Target, a uroporphyrinogen decarboxylase family protein from Eubacteriales, or possibly one domain of it: MQEYCCQRDQYLISEEMLSSLGIKASSIYENETTIARLAQAMGETTGTGYAILPFCHTVEAKALGADILPADAAAGPRPGRYVYETLSQIPLRSFVHTPEIQHLLAACQELHRTGNKVAFQITGPISMLSCLMDLSSLFRAWRKQPDAVSAFLEQLVPLMLEYVGAICCAGADAISYADPAGTGTILGPRYTEAILQLFTLPFLQAASEYCADRTALMVCPLTMADLTKTSAFPPGRAAANRLLCRCVKAPSKPLLH

Starting design, an 89-residue minibinder: MDDITFERAMELLSKAIDEAGLDEDDEDVQEIIIDARFVFRYGGNGARVSKEVADKLSKKFVKKIEKLLGKGDTDLLEDFLDILRKFLN

Predicted structure:
Amino acid sequence: MQEYCCQRDQYLISEEMLSSLGIKASSIYENETTIARLAQAMGETTGTGYAILPFCHTVEAKALGADILPADAAAGPRPGRYVYETLSQIPLRSFVHTPEIQHLLAACQELHRTGNKVAFQITGPISMLSCLMDLSSLFRAWRKQPDAVSAFLEQLVPLMLEYVGAICCAGADAISYADPAGTGTILGPRYTEAILQLFTLPFLQAASEYCADRTALMVCPLTMADLTKTSAFPPGRAAANRLLCRCVKAPSKPLLH
Amino acid sequence: MDDITFERAMELLSKAIDEAGLDEDDEDVQEIIIDARFVFRYGGNGARVSKEVADKLSKKFVKKIEKLLGKGDTDLLEDFLDILRKFLN
Repeated sequence: MQEYCCQRDQYLISEEMLSSLGIKASSIYENETTIARLAQAMGETTGTGYAILPFCHTVEAKALGADILPADAAAGPRPGRYVYETLSQIPLRSFVHTPEIQHLLAACQELHRTGNKVAFQITGPISMLSCLMDLSSLFRAWRKQPDAVSAFLEQLVPLMLEYVGAICCAGADAISYADPAGTGTILGPRYTEAILQLFTLPFLQAASEYCADRTALMVCPLTMADLTKTSAFPPGRAAANRLLCRCVKAPSKPLLH
Repeated sequence: MDDITFERAMELLSKAIDEAGLDEDDEDVQEIIIDARFVFRYGGNGARVSKEVADKLSKKFVKKIEKLLGKGDTDLLEDFLDILRKFLN
């Protein structure tokens, strides 16, 4: 049976689904009730037993100012144009209080309150950056100003932990971490090792402590493969015990225990 | 793109780099390798970025290949470019 992979696969928000629910693609993230209905429909389509949100890897970037085109018949939400030319232009600050993130959190809370299991997807740094700026410019900055990239990755950790905390408080049963553009299968060993040391490992370790026994922390298989190859992993028993090796899966196989 | 086709494409690219006498540790060569992986695995087919961005990424990638490796001057590079063209269409 086919295993879902966030790098190669994506959830498509079909025009049929939107039409049957009376939802405009451009308005999905403006209303928590709309988000909750789509999350249930996506969960039914996948057969995972979870209401799944936010159906994309673009909401964090949009909260930081990315130009995100809505889903259509051919694709999910995606960058339309790159708003920032340099890393330093990106307003790296708390984003949990932005309107769309608040609607997502409210939808998660509504789903939880009404008895649904909720899987909440979050996006790692390279996929986030791929929505904000040209990745060629990122790699040039990495070569010329590696300390600036390192500082960005390190500063993102507490911001993403704040988001994890908010998601847990909203009642998510699972958090699914992926960085589809930012795994070793794309970046190669050098950049991957730097990302794992500066962001992925410290973030996942701290996130697993926030999630505790209530919220499962699922990690994309490609990220898990990268983690198992680095000498820093597993640094602690708590992180290993909390990390699940799956993204939200295709319908043929249960995603969580 | 399936894993078998991807592995073949990246093997062809690697061999074309070697045949051109280029050092894989070179930053420009590493950029091409990463660009190829990104195009094939994430952004190049319009599923993860807008069609406009995907077209720009693909054209930019092809120009980098031509500048560094030539325009299909060898059988290995021609085979790689054939896979790339089929994928982009």

The site on the target includes a helical stretch from Leu135 to Arg143, a patch from Pro180 to Tyr191, a loop from Arg78 to Tyr82, and loops near both ends of the chain. The binder faces it with its second and third helices and the loop between them. Every structure and binding effect here is a computed prediction, not a measurement. Each mutant is made from the current lead, initially the starting design, and compared with it.

Q: I only have budget for mutants predicted to improve binding. Does valine in place of Ser50 qualify?

A: It doesn't; predicted binding drops sharply. Ser50, in the binder's loop, pairs backbone to backbone with target Pro79 and hydrogen-bonds to the backbone of target Gly80. Valine is branched and has no hydroxyl, which may suit this close approach badly. The mutant cannot be placed reliably, so its contacts are unknown.

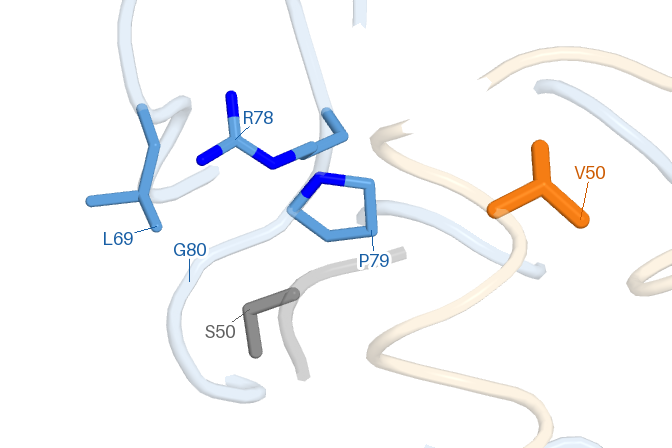
Valine in place of Ser50, overlaid on the earlier pose near target Pro79 and Gly80, with the old side chain gray, the new one orange and target residues blue. These views use one predicted model apiece and draw its polar contacts as dashes; a bond that most other predictions lack is treated as absent in the text.

Q: Might glycine in place of Glu27 be expected to bind the target more poorly?

A: No; it should bind better, and it becomes the current lead. Glu27, on the second helix, rests against target Arg143, while glycine hardly reaches it. The contacts don't explain the gain.

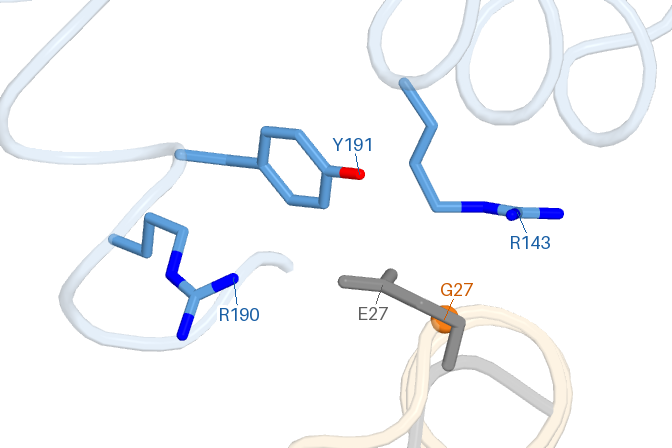
Glycine in place of Glu27, with target Arg143, Arg190 and Tyr191.

Q: Is the mutant with lysine in place of Arg37 predicted to bind worse?

A: Yes, worse. Arg37, on the second helix, lies against target Ile186 and hydrogen-bonds to its backbone. Lysine keeps the packing and the charge but loses that bond, and binder Ala47 loses its backbone bond to target Gln10. Arginine's longer reach and broad guanidinium group probably matter more than charge alone.

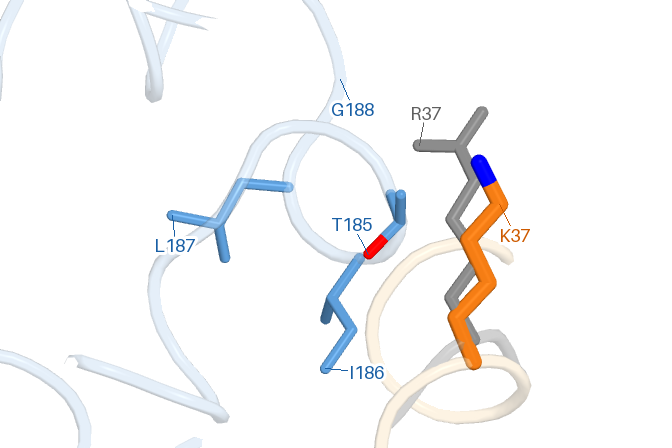
Lysine in place of Arg37, with target residues Thr185 to Gly188.

Q: If we built the mutant with threonine in place of Phe38, would we expect it to beat the current lead?

A: Probably not; it is predicted to fall far short. Phe38 extends from the second helix to pack against target Ser130, Leu135 and Ala181. Threonine only grazes target Leu135 and Ile186, likely leaving a largely nonpolar space unfilled. A new hydrogen bond from binder Tyr42 to target Ser130 does not compensate.

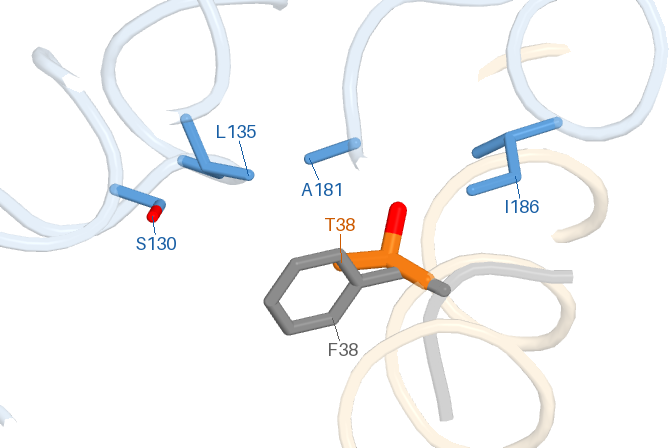
Threonine in place of Phe38, with target Ser130, Leu135, Ala181 and Ile186.

Q: Does aspartate in place of Tyr42 earn a share of a budget reserved for predicted improvements?

A: It doesn't; computed binding goes down steeply. Tyr42, in the binder's loop, covers target Pro180 and Ala181, a natural surface for an aromatic ring. Aspartate sits against target Arg8 instead. The binder shifts, and its Ala47 and Arg48 lose hydrogen bonds to target Gln10 and Asp9, suggesting that the ring helps seat the loop.

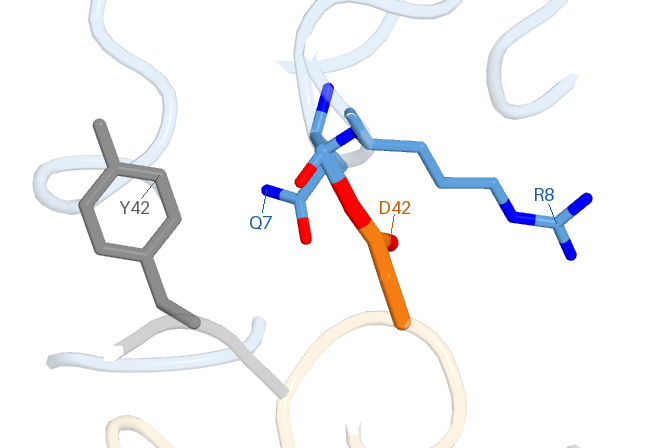
Aspartate in place of Tyr42 near target Gln7 and Arg8, with the old binder overlaid on the new pose.

Q: Might we expect poorer binding with arginine in place of Tyr42, methionine in place of Leu57 and arginine in place of Lys64?

A: Yes, much poorer binding is expected. Arg42 hydrogen-bonds to target Tyr82 but gives up the packing on target Pro180 and Ala181. On the third helix, Met57 only brushes target Tyr82, much as leucine does. Arg64 keeps the bond to target Ser136 but puts positive charge near target Arg140. Blame can't be assigned, though losing the Tyr42 ring again is a plausible cause.

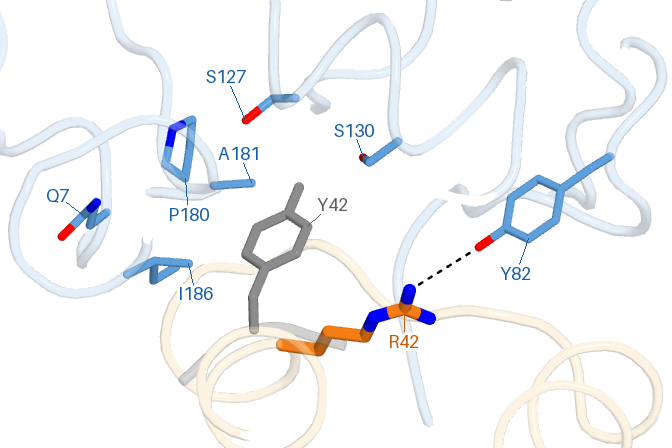
Arginine in place of Tyr42, with target Tyr82, Pro180 and Ala181.

Q: With alanine in place of Ser14, methionine in place of Val49 and valine in place of Leu57, is predicted binding going to be worse?

A: No, better, and all three substitutions pass into the current lead. Ala14, on the first helix, lightly touches target Leu256, where serine has no lasting contact. Met49 lies against target Pro79, as valine does in that loop position. Val57 settles onto target Tyr82, which leucine only skims. Binder Lys60 also gains hydrogen bonds to target Ser136 and Ser137, though binder Asp35 loses one to Ser136. A snugger third helix may help, but no single substitution can take the credit.

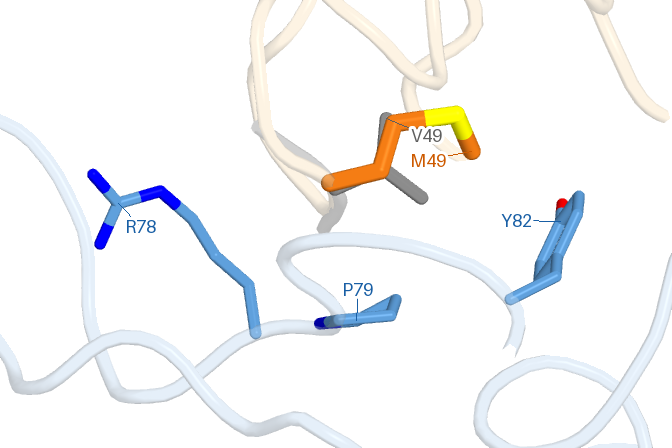
Methionine in place of Val49, with target Arg78, Pro79 and Tyr82.

Q: Would a mutant with tyrosine in place of Ala14, phenylalanine in place of Arg37 and glycine in place of Lys60 be expected to beat the current lead?

A: Probably not; it is predicted to trail badly, and no trustworthy pose emerges. In the lead, Arg37 hydrogen-bonds to the backbones of target Ile186 and Leu256. Lys60 forms a salt bridge with target Asp134 alongside its bonds to the two serines. Neither phenylalanine nor glycine has a side chain that can do this, and tyrosine adds bulk near target Leu256. Any of the three could contribute.

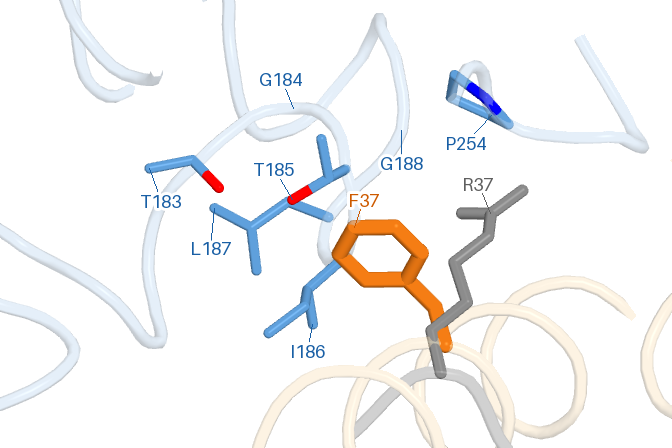
Phenylalanine in place of Arg37, overlaid on the earlier pose near target Ile186 and Leu187.

Q: My budget covers only predicted gains. Does a mutant with aspartate in place of Glu31, threonine in place of Asp35 and arginine in place of Val53 qualify?

A: It doesn't; predicted binding is flat. On the second helix, the shorter Asp31 keeps the salt bridge to target Arg143 but loses the one to target Arg140, and Thr35 drops a faint contact with target Ser136. On the third helix, Arg53 still packs against target Tyr82 and adds hydrogen bonds to the target backbone at Gly80, Arg81, Ser130 and Cys131. Binder Ser50, however, loses hold of target Gly80. Gains and losses may cancel.

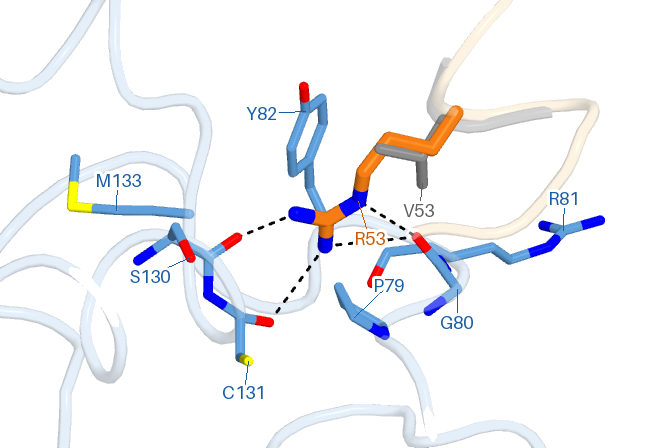
Arginine in place of Val53, with target Pro79 to Tyr82, Ser130 and Cys131.

Q: Might asparagine in place of Val53 be expected to weaken binding?

A: Yes, weaker binding is expected. Val53 packs against target Arg81 and Tyr82. Asparagine keeps the Tyr82 contact and hydrogen-bonds to the backbone of target Gly80, but binder Ser50 loses its own bond there, and binder Met49 comes off target Pro79. A short polar side chain seems to disturb its neighbors without offering arginine's wider contacts in return.

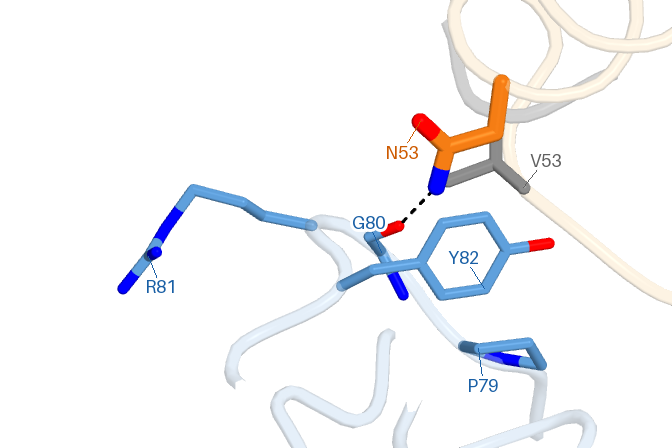
Asparagine in place of Val53, with target Pro79 to Tyr82.

Q: Is the mutant with alanine in place of Arg37 predicted to bind worse?

A: Yes, far worse. Alanine still touches target Ile186 but cannot hydrogen-bond to the backbone there or at target Leu256. Binder Arg41 also ends up near the like charge of target Arg8. Together with the lysine result, this suggests that position 37 needs arginine's hydrogen bonds as well as its length.

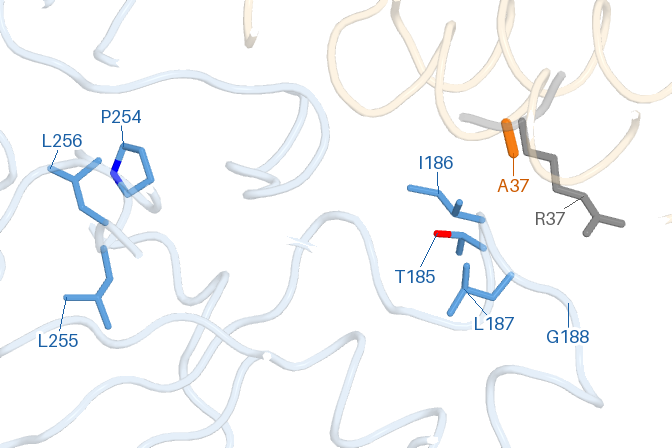
Alanine in place of Arg37, with target Ile186 and Leu256.

Q: If it were built, would glutamate in place of Met49 be expected to outdo the current lead?

A: Probably not; predicted binding falls a long way short. Methionine, like valine before it, offers a nonpolar surface to target Pro79. Glutamate leaves the proline and only glances off target Gln10, Ala75 and Arg78. The binder moves, its Ser50 loses the backbone pairing with Pro79, and its Arg48 loses bonds to target Cys6 and Asp9. A carboxylate appears to unseat this loop.

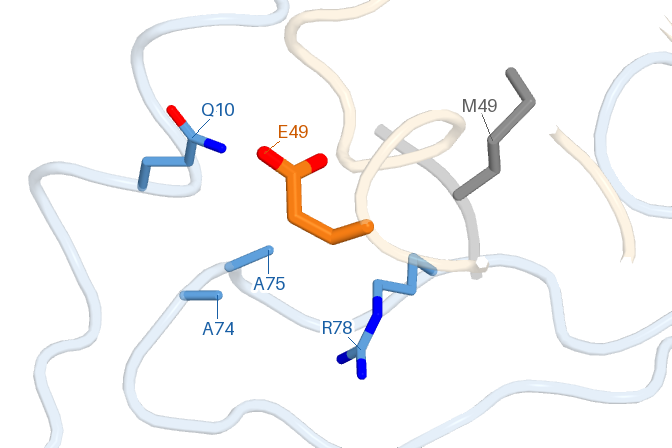
Glutamate in place of Met49 near target Gln10, Ala75 and Arg78, with the old binder overlaid on the new pose.

Q: I can only pay for predicted improvements. Does methionine in place of Asp35 qualify?

A: It qualifies; predicted binding goes up, and this mutant is now the current lead. Aspartate scarcely meets target Ser136, whereas methionine lies across target Leu135, Ser136 and Phe139. A long, flexible, nonpolar side chain probably covers a hydrophobic patch that aspartate and threonine leave unused. Binder Gly27 also gains a backbone hydrogen bond to target Arg143.

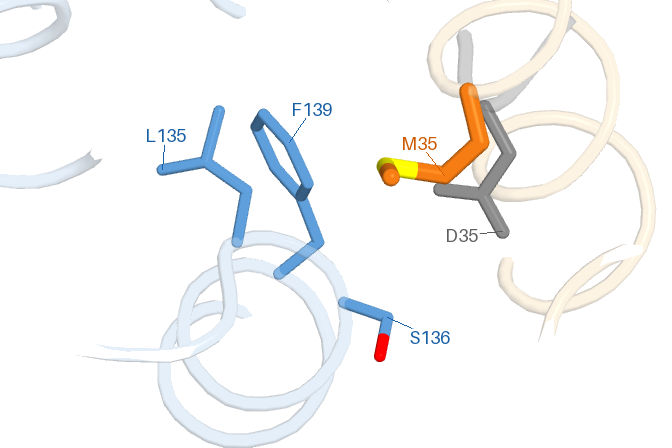
Methionine in place of Asp35, with target Leu135, Ser136 and Phe139.

Q: Might tryptophan in place of Ile34 be expected to bind more poorly?

A: Yes, poorer binding is expected. Ile34, on the second helix, fits against target Phe139, Leu187 and Tyr191. Tryptophan leaves Tyr191 and spreads toward target Leu135, Ser136 and Ile186. Binder Met35 then loses target Leu135, and binder Phe38 loses target Ser130, so the large ring seems to crowd its neighbors.

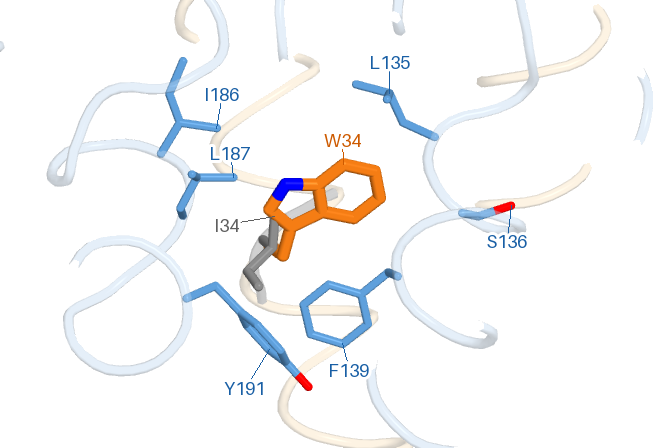
Tryptophan in place of Ile34, with target Leu135, Phe139, Leu187 and Tyr191.

Q: Is leucine in place of Val53 predicted to make binding worse?

A: No, it should bind about equally, and valine stays. Leucine extends the packing to target Pro79 and Gly80, while binder Arg48 loses a bond to target Gln7 and binder Ser50 loses contact with target Leu69. There appears to be room for more bulk, but no net reward.

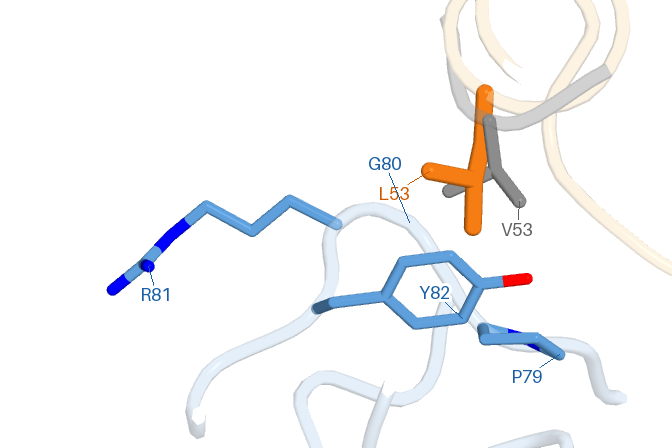
Leucine in place of Val53, with target Pro79 to Tyr82.

Q: Were it built, would aspartate in place of Glu7 be expected to beat the current lead?

A: Probably not; the prediction has them even, so glutamate stays. Glu7, on the first helix, only skims target Pro251, Ser252 and Lys253, and aspartate only skims Ser252. With the charge unchanged and so little contact, there is probably little at stake.

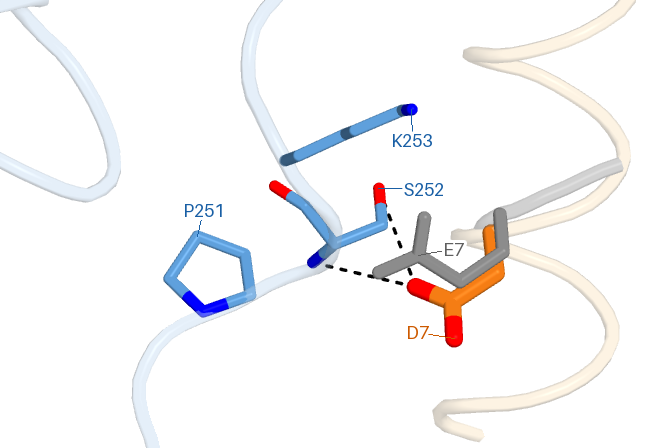
Aspartate in place of Glu7, with target Pro251, Ser252 and Lys253.

Q: On a budget for predicted gains only, does phenylalanine in place of Glu24 make the cut?

A: It doesn't; computed binding is flat. Glu24, in the loop before the second helix, lies against target Leu256, while phenylalanine lies against target His257. This looks like an even trade at the edge of the site, and it is not carried forward.

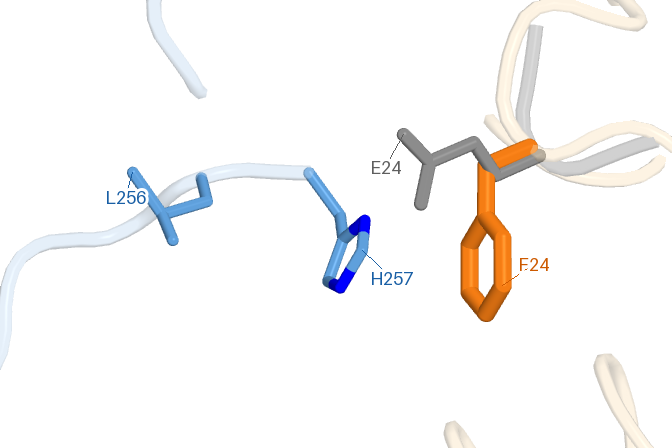
Phenylalanine in place of Glu24, with target Leu256 and His257.

The best design overall carries alanine in place of Ser14, glycine in place of Glu27, methionine in place of both Asp35 and Val49, and valine in place of Leu57. It is predicted to bind far better than the starting design, with a confidently modelled interface.

Final sequence: MDDITFERAMELLAKAIDEAGLDEDDGDVQEIIIMARFVFRYGGNGARMSKEVADKVSKKFVKKIEKLLGKGDTDLLEDFLDILRKFLN

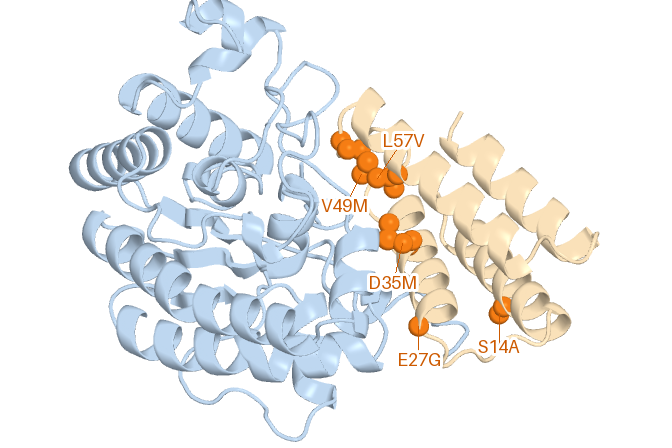
The whole final complex, with the target pale blue, the binder pale orange and the side chains that differ from the start as orange spheres.

For this target, the predictions favor a well-fitted nonpolar face on the binder's second helix: Ile34 against target Phe139, Leu187 and Tyr191, Met35 across target Leu135 and Phe139, and Phe38 against target Leu135 and Ala181. Beside them, they favor Arg37 bonding to the backbone of target Ile186, and glycine over glutamate at position 27.

In the binder's loop, they favor the Tyr42 ring over target Pro180 and Ala181, a nonpolar residue at 49 against target Pro79, and the small, polar Ser50 next to the target backbone. On the third helix, valines at 53 and 57 meet target Tyr82, with leucine acceptable at 53. Lys60 pairs with target Asp134, though it is never tested alone.

The predictions argue against charge at binder positions 42 and 49, shorter side chains at 37 and 38, valine at 50, asparagine at 53 and tryptophan at 34. Above all, they discourage adding a contact at the expense of those its neighbors already make.